Designing a minibinder against an Agromyces SRPBCC family protein

How can a small helical protein grip a surface that is both oily and charged? This site on an SRPBCC family protein from Agromyces mixes aromatic rings, which favor burial, with acidic groups and a few arginines, which need water or polar partners.

Target sequence: MTSDHHTAGGSRAVLVGSFELPLSRREAFRLFSARGEELWVPGWVPRFFVAGADDLEVGTVWQTSGDDGRPTTWVVLDCEAGVSARYARVAEGWTAGTVTVELADLADRCLVRVAYDLTALTTDAAADLDRFADGYADYLGEWRTTILDHLASGGAMPDPV

Starting binder, 63 residues: MSKIKKRIAEKAEELKKYGDYASRLFRFLLRRYERLKKNGASKPDLEKFERKIDKFLDSVEKR

Predicted structure:
């Protein structure tokens, strides 16, 4: 609702939203790394090309298959453990840009801010991105709910940072 | 209700037809729907969520 982005003619969307988790930022941070997302993101299977790769080290690369079967390459661009991480995200032939996750403590919980900054590479991708922008708050709501469901079920948690 | 359930099942088979971001959101919604069913959610809660998925599918198909 609060986004004034332009995607069609301009082919770029900057989407920012936030939600809270009943965790400290140090407890929550690794949920937003490549290996941590395996715990809660459906269909997320990161493939690393270097044995023992650290998924929070700047320069680390992994690839996922998008839900439409499209190879998506990820690169860690910046990381301050427990505070923020920024990733390049390139969905082959579709979109390219960055995903940034920032965490801040709020008394007995943390605020998670998620920003997608994406450029569409085709007209069809621009339409897909427009719809993503329209539903972005709902999308982040699904992230929160999925993480909360994982916590409530006693699911495995990554180590705090 | 039955019509919405059938639509959800049909569109889950077509997941790859959607763009990258539409497909991602749908997969999240399908996961939550299946977890609600597995965890014994009440009929009203399941129906509310089914309507949420139905609205999402409407938005995808009107491009």
């Amino acid at each position: 609702m609060t986004s004034d982005h332009h995607t069609a003619g301009g082919s770029r969307a900057v989407l920012v939203g936030s939600f809270e988790l009943p965790l400290s930022r140090r407890e929550a941070f690794r949920l937003f790394s490549a290996r941590g997302e395996e715990l809660w993101v459906p269909g997320w299977v990161p493939r690393f090309f270097v044995a023992g790769a650290d998924d929070l080290e700047v320069g680390t690369v992994w690839q996922t298959s998008g839900d439409d079967g499209r190879p998506t390459t990820w690169v860690v661009l910046d990381c301050e453990a427990g505070v923020s991480a920024r990733y390049a995200r390139v969905a082959e032939g579709w979109t390219a840009g960055t995903v940034t996750v920032e965490l801040a403590d709020l008394a007995d919980r943390c605020l998670v801010r998620v920003a997608y900054d994406l450029t569409a590479l085709t007209t069809d991708a621009a339409a897909d991105l427009d719809r993503f922008a329209d539903g972005y708050a709902d999308y982040l709501g699904e992230w929160r709910t999925t993480i909360l469901d994982h916590l409530a079920s006693g699911g495995a948690m990554p180590d705090p940072v | 209700m039955s019509k919405i359930k059938k639509r959800i099942a049909e569109k889950a088979e077509e997941l790859k037809k959607y763009g990258d971001y539409a497909s991602r959101l749908f997969r999240f919604l399908l996961r939550r729907y299946e977890r609600l069913k597995k965890n014994g959610a009440s009929k009203p809660d399941l129906e509310k969520f089914e309507r949420k998925i139905d609205k999402f599918l409407d938005s995808v198909e009107k491009r």

Every structure and every effect on binding described here comes from computational prediction, not measurement. The binder docks mainly through helix 2, which sets Phe28 among the target's aromatic residues and pairs Asp20, Arg27 and Arg32 with target Arg89, Asp67 and Glu142, respectively. All swaps are in the binder, and each mutant is built on and compared with the baseline, the best design so far.

1. Problem: What happens with glutamate in place of Tyr21 and tyrosine in place of Phe28, both on helix 2? Solution: The pair is computed to be strongly unfavorable. In the baseline, Tyr21 lies against target Leu118 and Phe132, and Phe28 against target Trp40, Tyr139 and Trp143. The mutant cannot be placed reliably. Either a new charge or an added hydroxyl could be costly in such oily surroundings.

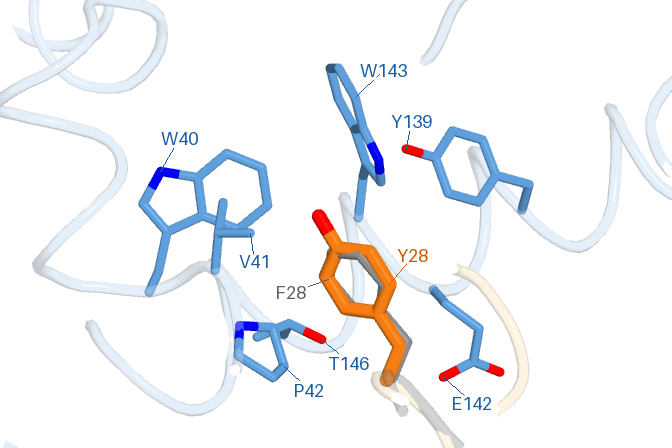
Tyrosine in place of Phe28 near target Trp40, Tyr139 and Trp143, with the old side chain gray, the new one orange and target residues blue. Each close-up shows one of several predicted models, with close polar atoms joined by dashes; only those that persist from model to model count as bonds in the text.

2. Problem: How does histidine in place of Lys16, on helix 1, fare? Solution: It is computed to be favorable and joins the baseline. Lysine rests on target Asp68, whereas histidine only grazes Asp67 and Asp68. Binder Leu15 now reaches target Asp67 and binder Arg27 reaches target Gly43, while some other contacts lapse. The benefit may come from this resettling.

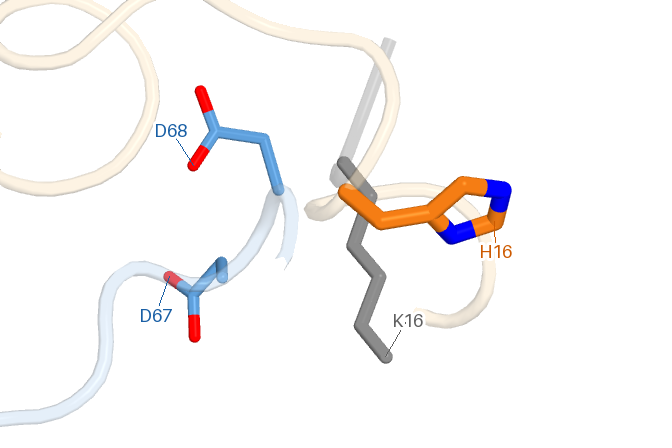
Histidine in place of Lys16, beside target Asp67 and Asp68.

3. Problem: What about arginine in place of His16, with glutamate in place of Asp20 on helix 2? Solution: This mutant is computed to be unfavorable. Arg16 leans on target Asp68, as lysine did. Glu20 keeps the salt bridge to target Arg89 but brings its charge near target Asp128. That repulsion may matter, as may losing the contacts just gained by binder Leu15 and Arg27.

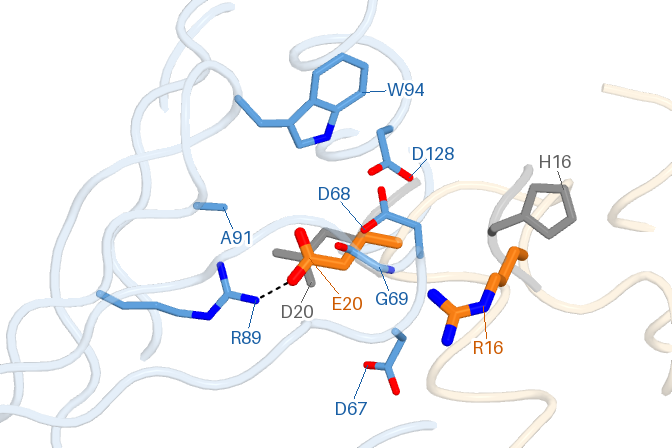
Arginine in place of His16 and glutamate in place of Asp20, with target Asp68, Arg89 and Asp128.

4. Problem: What does leucine in place of Phe28 do? Solution: The swap is computed to be highly unfavorable. Phenylalanine touches target Trp40, Val41, Pro42, Tyr139 and Trp143, and with leucine no dependable binding arrangement emerges. Being hydrophobic is apparently insufficient here, and the broad, flat ring probably matters.

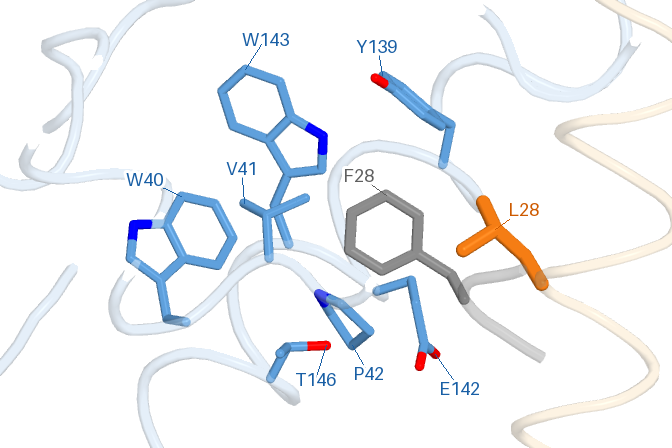
Leucine in place of Phe28, among target Trp40, Pro42, Tyr139 and Trp143.

5. Problem: Suppose helix 2 carries phenylalanine in place of Arg24? Solution: The effect is computed to be very unfavorable. Although close to the like charge of target Arg89, arginine hydrogen bonds to target Tyr116 and Tyr139. Phenylalanine cannot supply those bonds, which may be why the mutant's docking is uncertain.

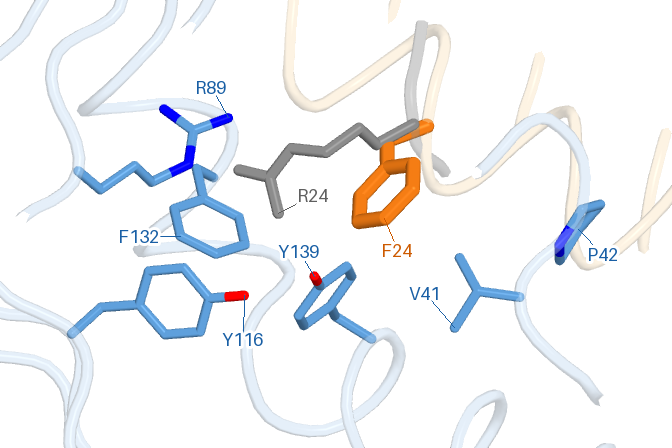
Phenylalanine in place of Arg24, near target Arg89, Tyr116 and Tyr139.

6. Problem: On helix 3, what follows from methionine in place of Lys52? Solution: It is computed to be unfavorable. Lysine just brushes target Glu142, and methionine makes no lasting contact. A loosely placed positive charge may still help near an acidic surface.

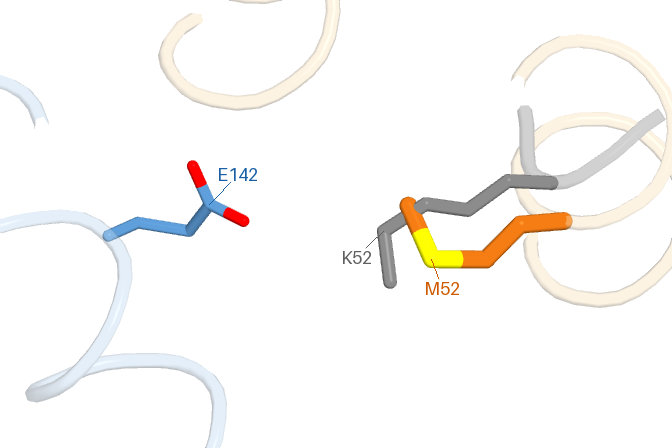
Methionine in place of Lys52, with target Glu142.

7. Problem: How does the design respond to histidine in place of Leu15, on helix 1? Solution: This swap is computed to be strongly unfavorable. Leucine sits against target Asp67, while histidine finds no consistent partner on the target. So small a loss hardly explains the outcome, and leucine may also support the binder's own packing.

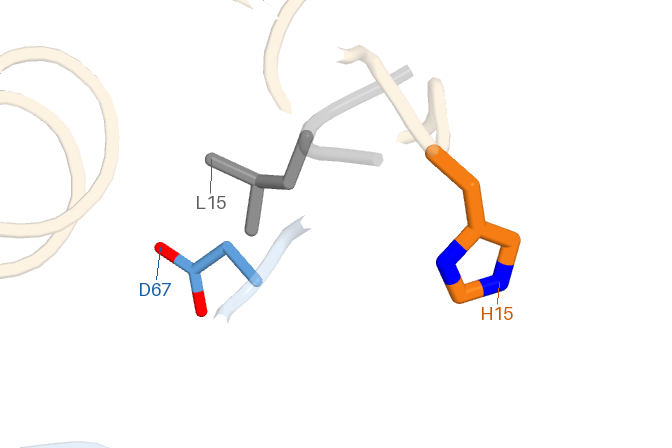
Histidine in place of Leu15, with target Asp67.

8. Problem: What if helix 2 has glutamate in place of Leu25 and methionine in place of Arg32? Solution: Together they are computed to be highly unfavorable. Leu25 covers target Tyr139 and Arg32 pairs with target Glu142, but the mutant yields no trustworthy complex. Adding an acid and removing a base could each hurt along this acidic target helix.

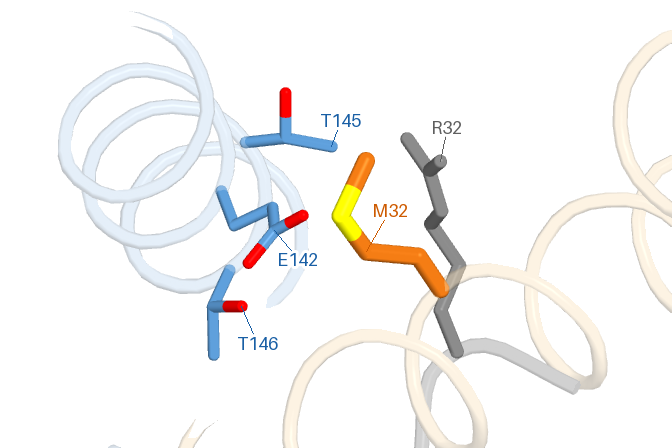
Methionine in place of Arg32, near target Glu142, Thr145 and Thr146.

9. Problem: And lysine in place of Leu15, with valine in place of Arg32? Solution: This combination is also computed to be very unfavorable. The old residues contact target Asp67 and Glu142, respectively, and the new ones cannot be located with confidence. Valine forms no salt bridge and suits helices poorly, though losing Leu15 might suffice.

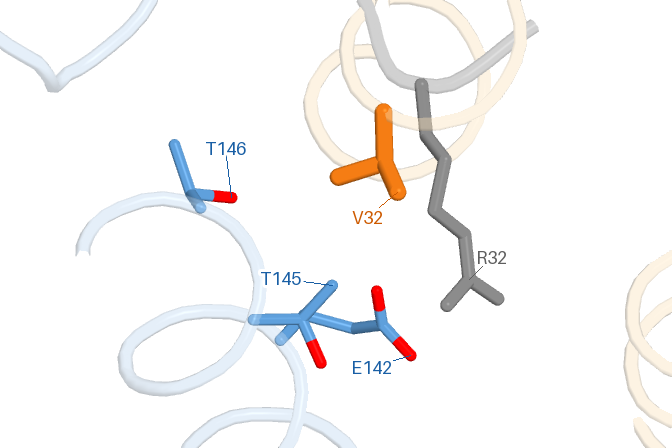
Valine in place of Arg32, near target Glu142, Thr145 and Thr146.

10. Problem: What comes of glutamate in place of Leu15? Solution: The mutant is computed to be sharply unfavorable. Position 15 loses its hold on target Asp67, which gains a salt bridge to binder Arg24 but also lies near the like charge of binder Asp20. Taken with histidine and lysine, this suggests that position 15 prefers a nonpolar side chain.

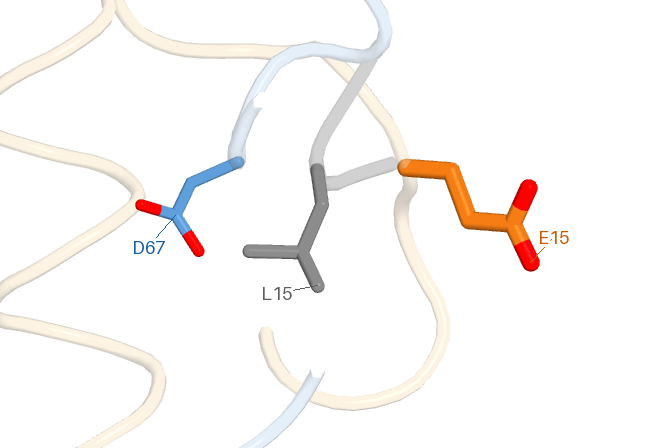
Glutamate in place of Leu15, with target Asp67.

11. Problem: Where does aspartate in place of Val60, on helix 3, lead? Solution: It is computed to be strongly unfavorable. Valine only skims target Arg131, whereas aspartate forms a salt bridge with it. Elsewhere, binder Leu15 leaves target Asp67 and binder Asp20 approaches that acid. The new ion pair may not repay this shift, or the cost of stripping water from a carboxylate.

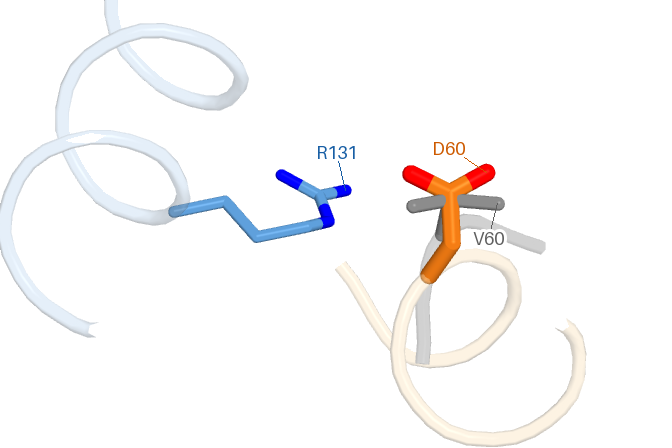
Aspartate in place of Val60, beside target Arg131.

12. Problem: How do glutamate in place of Asp20 and lysine in place of Leu25 perform? Solution: They are computed to be very unfavorable. Glu20 preserves the links to target Arg89 and Asp128, but Lys25 gives up target Tyr139 and scarcely reaches Asp138. Lost nonpolar packing is a plausible cause, although Glu20 may contribute.

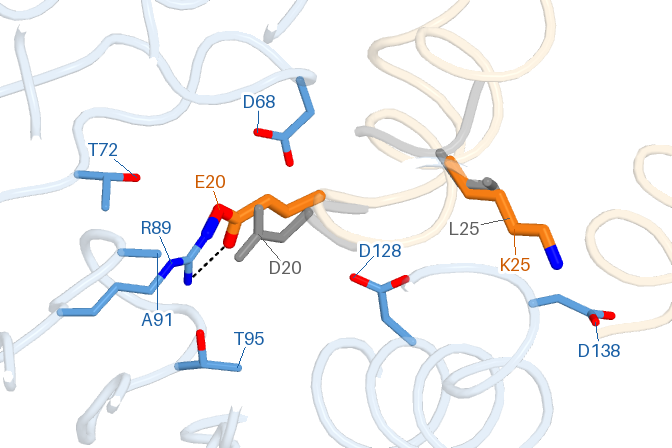
Glutamate in place of Asp20 and lysine in place of Leu25, with target Arg89, Asp128 and Asp138.

13. Problem: What about methionine in place of Leu25, with serine in place of Arg63 at the binder's tail? Solution: The pair is computed to be strongly favorable, and both swaps enter the baseline. Where leucine meets only target Tyr139, methionine also spans Asp138 and Glu142. Ser63 lightly touches target Arg131, while Arg63 had no stable contact. Binder Arg31 gains a hydrogen bond to target Thr146 and a salt bridge to Asp149, though binder Leu15 leaves target Asp67. Methionine's flexible reach and less positive charge near Arg131 could both help.

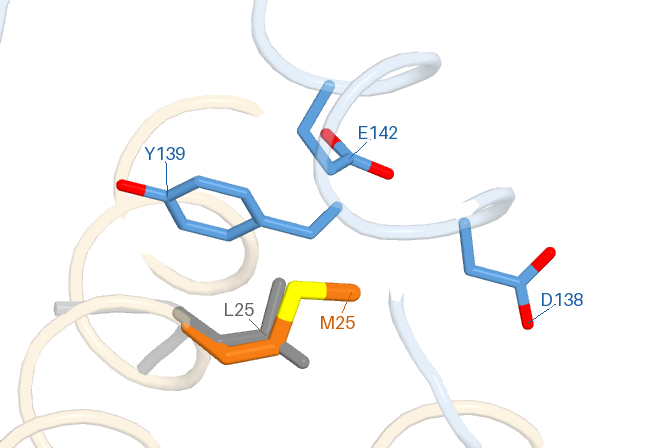
Methionine in place of Leu25, with target Asp138, Tyr139 and Glu142.

14. Problem: What does histidine in place of Arg31 do on helix 2? Solution: It is computed to be about neutral, so the baseline stands. Histidine retains the contact with target Pro42 but drops arginine's bonds to Thr146 and Asp149. Those bonds seem to add little, perhaps because water competes for them.

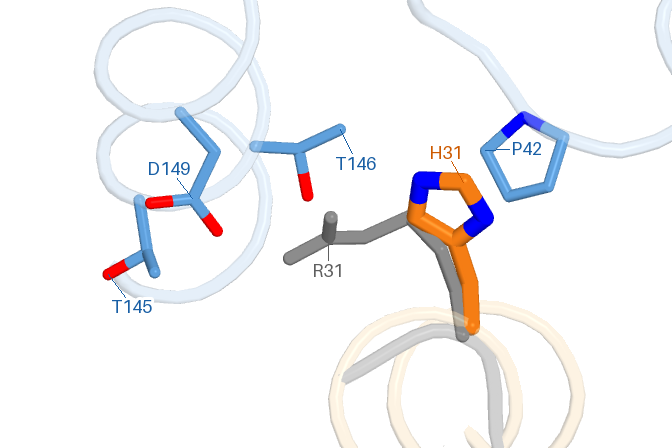
Histidine in place of Arg31, near target Pro42, Thr146 and Asp149.

15. Problem: Suppose we have tryptophan in place of Tyr21 and, in the tail, arginine in place of Lys62? Solution: The result is computed to be unfavorable. Tryptophan keeps tyrosine's contacts with target Asp128, Arg131 and Phe132 but misses Tyr139. Position 62 loses its backbone hydrogen bond to target Arg131. Either loss could be responsible.

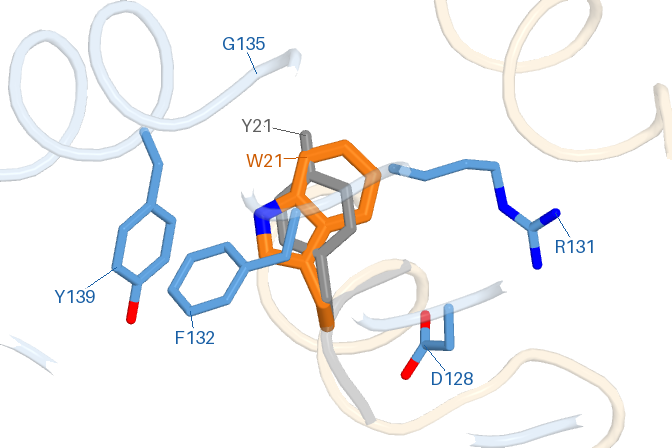
Tryptophan in place of Tyr21, with target Asp128, Arg131, Phe132 and Tyr139.

16. Problem: How does glutamine in place of Arg24 fare alongside lysine in place of Ser59, on helix 3? Solution: Computed binding is essentially unchanged, and neither swap is kept. Glutamine packs less against target Tyr139 but preserves the hydrogen bond and removes a positive charge near target Arg89. Lys59, like serine, hardly meets the target. Set beside phenylalanine, this suggests that position 24 needs hydrogen bonding more than charge.

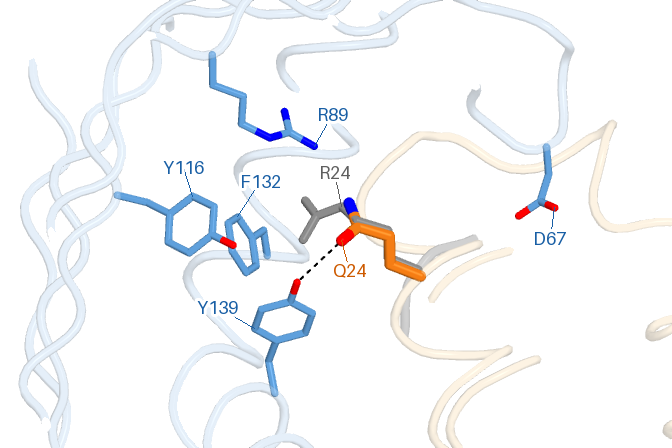
Glutamine in place of Arg24, near target Arg89, Tyr116 and Tyr139.

17. Problem: What follows from asparagine in place of Tyr21 and tyrosine in place of Arg35, both on helix 2? Solution: The mutant is computed to be roughly neutral and is not carried forward. Asn21 loses target Arg131 and Tyr139, but stays against Phe132 and adds a hydrogen bond to Asp128. Tyr35 touches target Asp149 without arginine's salt bridge. Gains and losses may cancel.

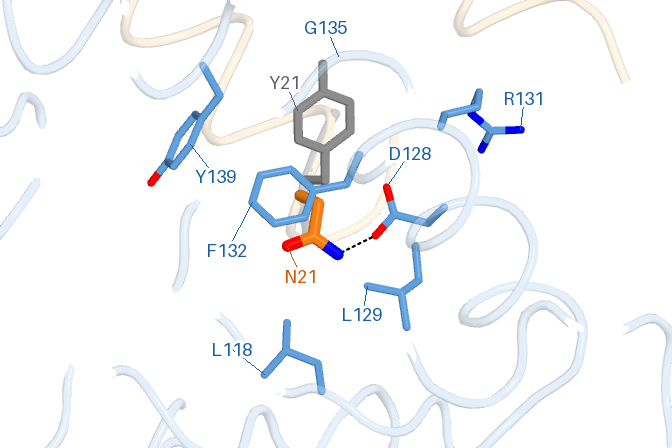
Asparagine in place of Tyr21, with target Asp128, Arg131 and Phe132.

18. Problem: What happens with glutamine in place of Phe28 and threonine in place of Arg31? Solution: These swaps are computed to be unfavorable. Both new residues touch only target Pro42, so the packing against target Trp40, Tyr139 and Trp143 disappears, as do the bonds to Thr146 and Asp149. Since position 31 tolerates histidine, the missing phenyl ring is the likelier cause.

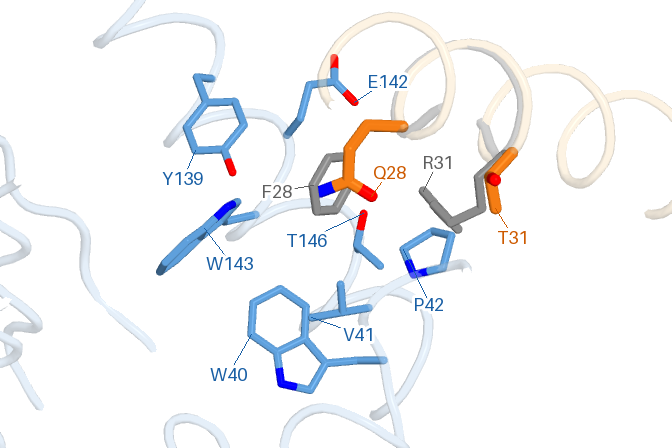
Glutamine in place of Phe28 and threonine in place of Arg31, with target Trp40, Pro42, Trp143 and Thr146.

The best design overall is mutant 13, which carries His16, Met25 and Ser63. Its predicted binding is far more favorable than that of the starting design, and its interface is modelled with confidence.

Final sequence: MSKIKKRIAEKAEELHKYGDYASRMFRFLLRRYERLKKNGASKPDLEKFERKIDKFLDSVEKS

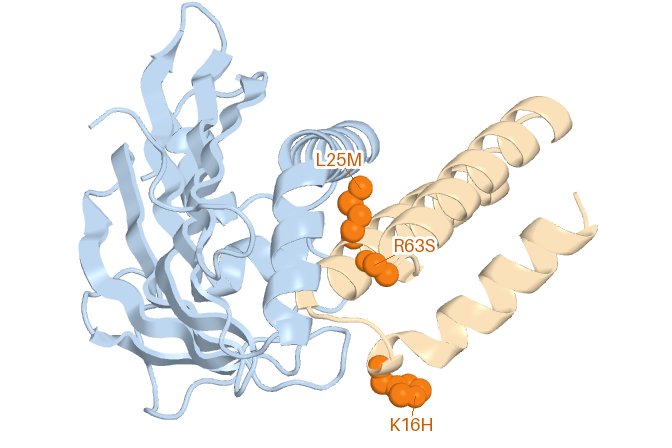
The final complex, with the target pale blue, the binder pale orange and side chains that differ from the start as orange spheres.

What, then, does this target want? The predictions favor a binder whose helix 2 offers a nonpolar center: phenylalanine at 28 against target Trp40, Tyr139 and Trp143, and methionine at 25, whose benefit is seen only together with serine at 63. Around it, they favor a hydrogen-bonding side chain at 24 for target Tyr139, and the best design retains salt bridges from binder Asp20, Arg27 and Arg32 to target Arg89, Asp67 and Glu142, although none is tested alone. Binder positions 21, 31 and 35 tolerate some alternatives.

Beyond helix 2, the predictions favor leucine at 15, histidine at 16, lysine at 52 and valine at 60. They argue against removing the ring at 28, putting phenylalanine at 24, or introducing charge at 15, 25 or 60, even where a new salt bridge appears.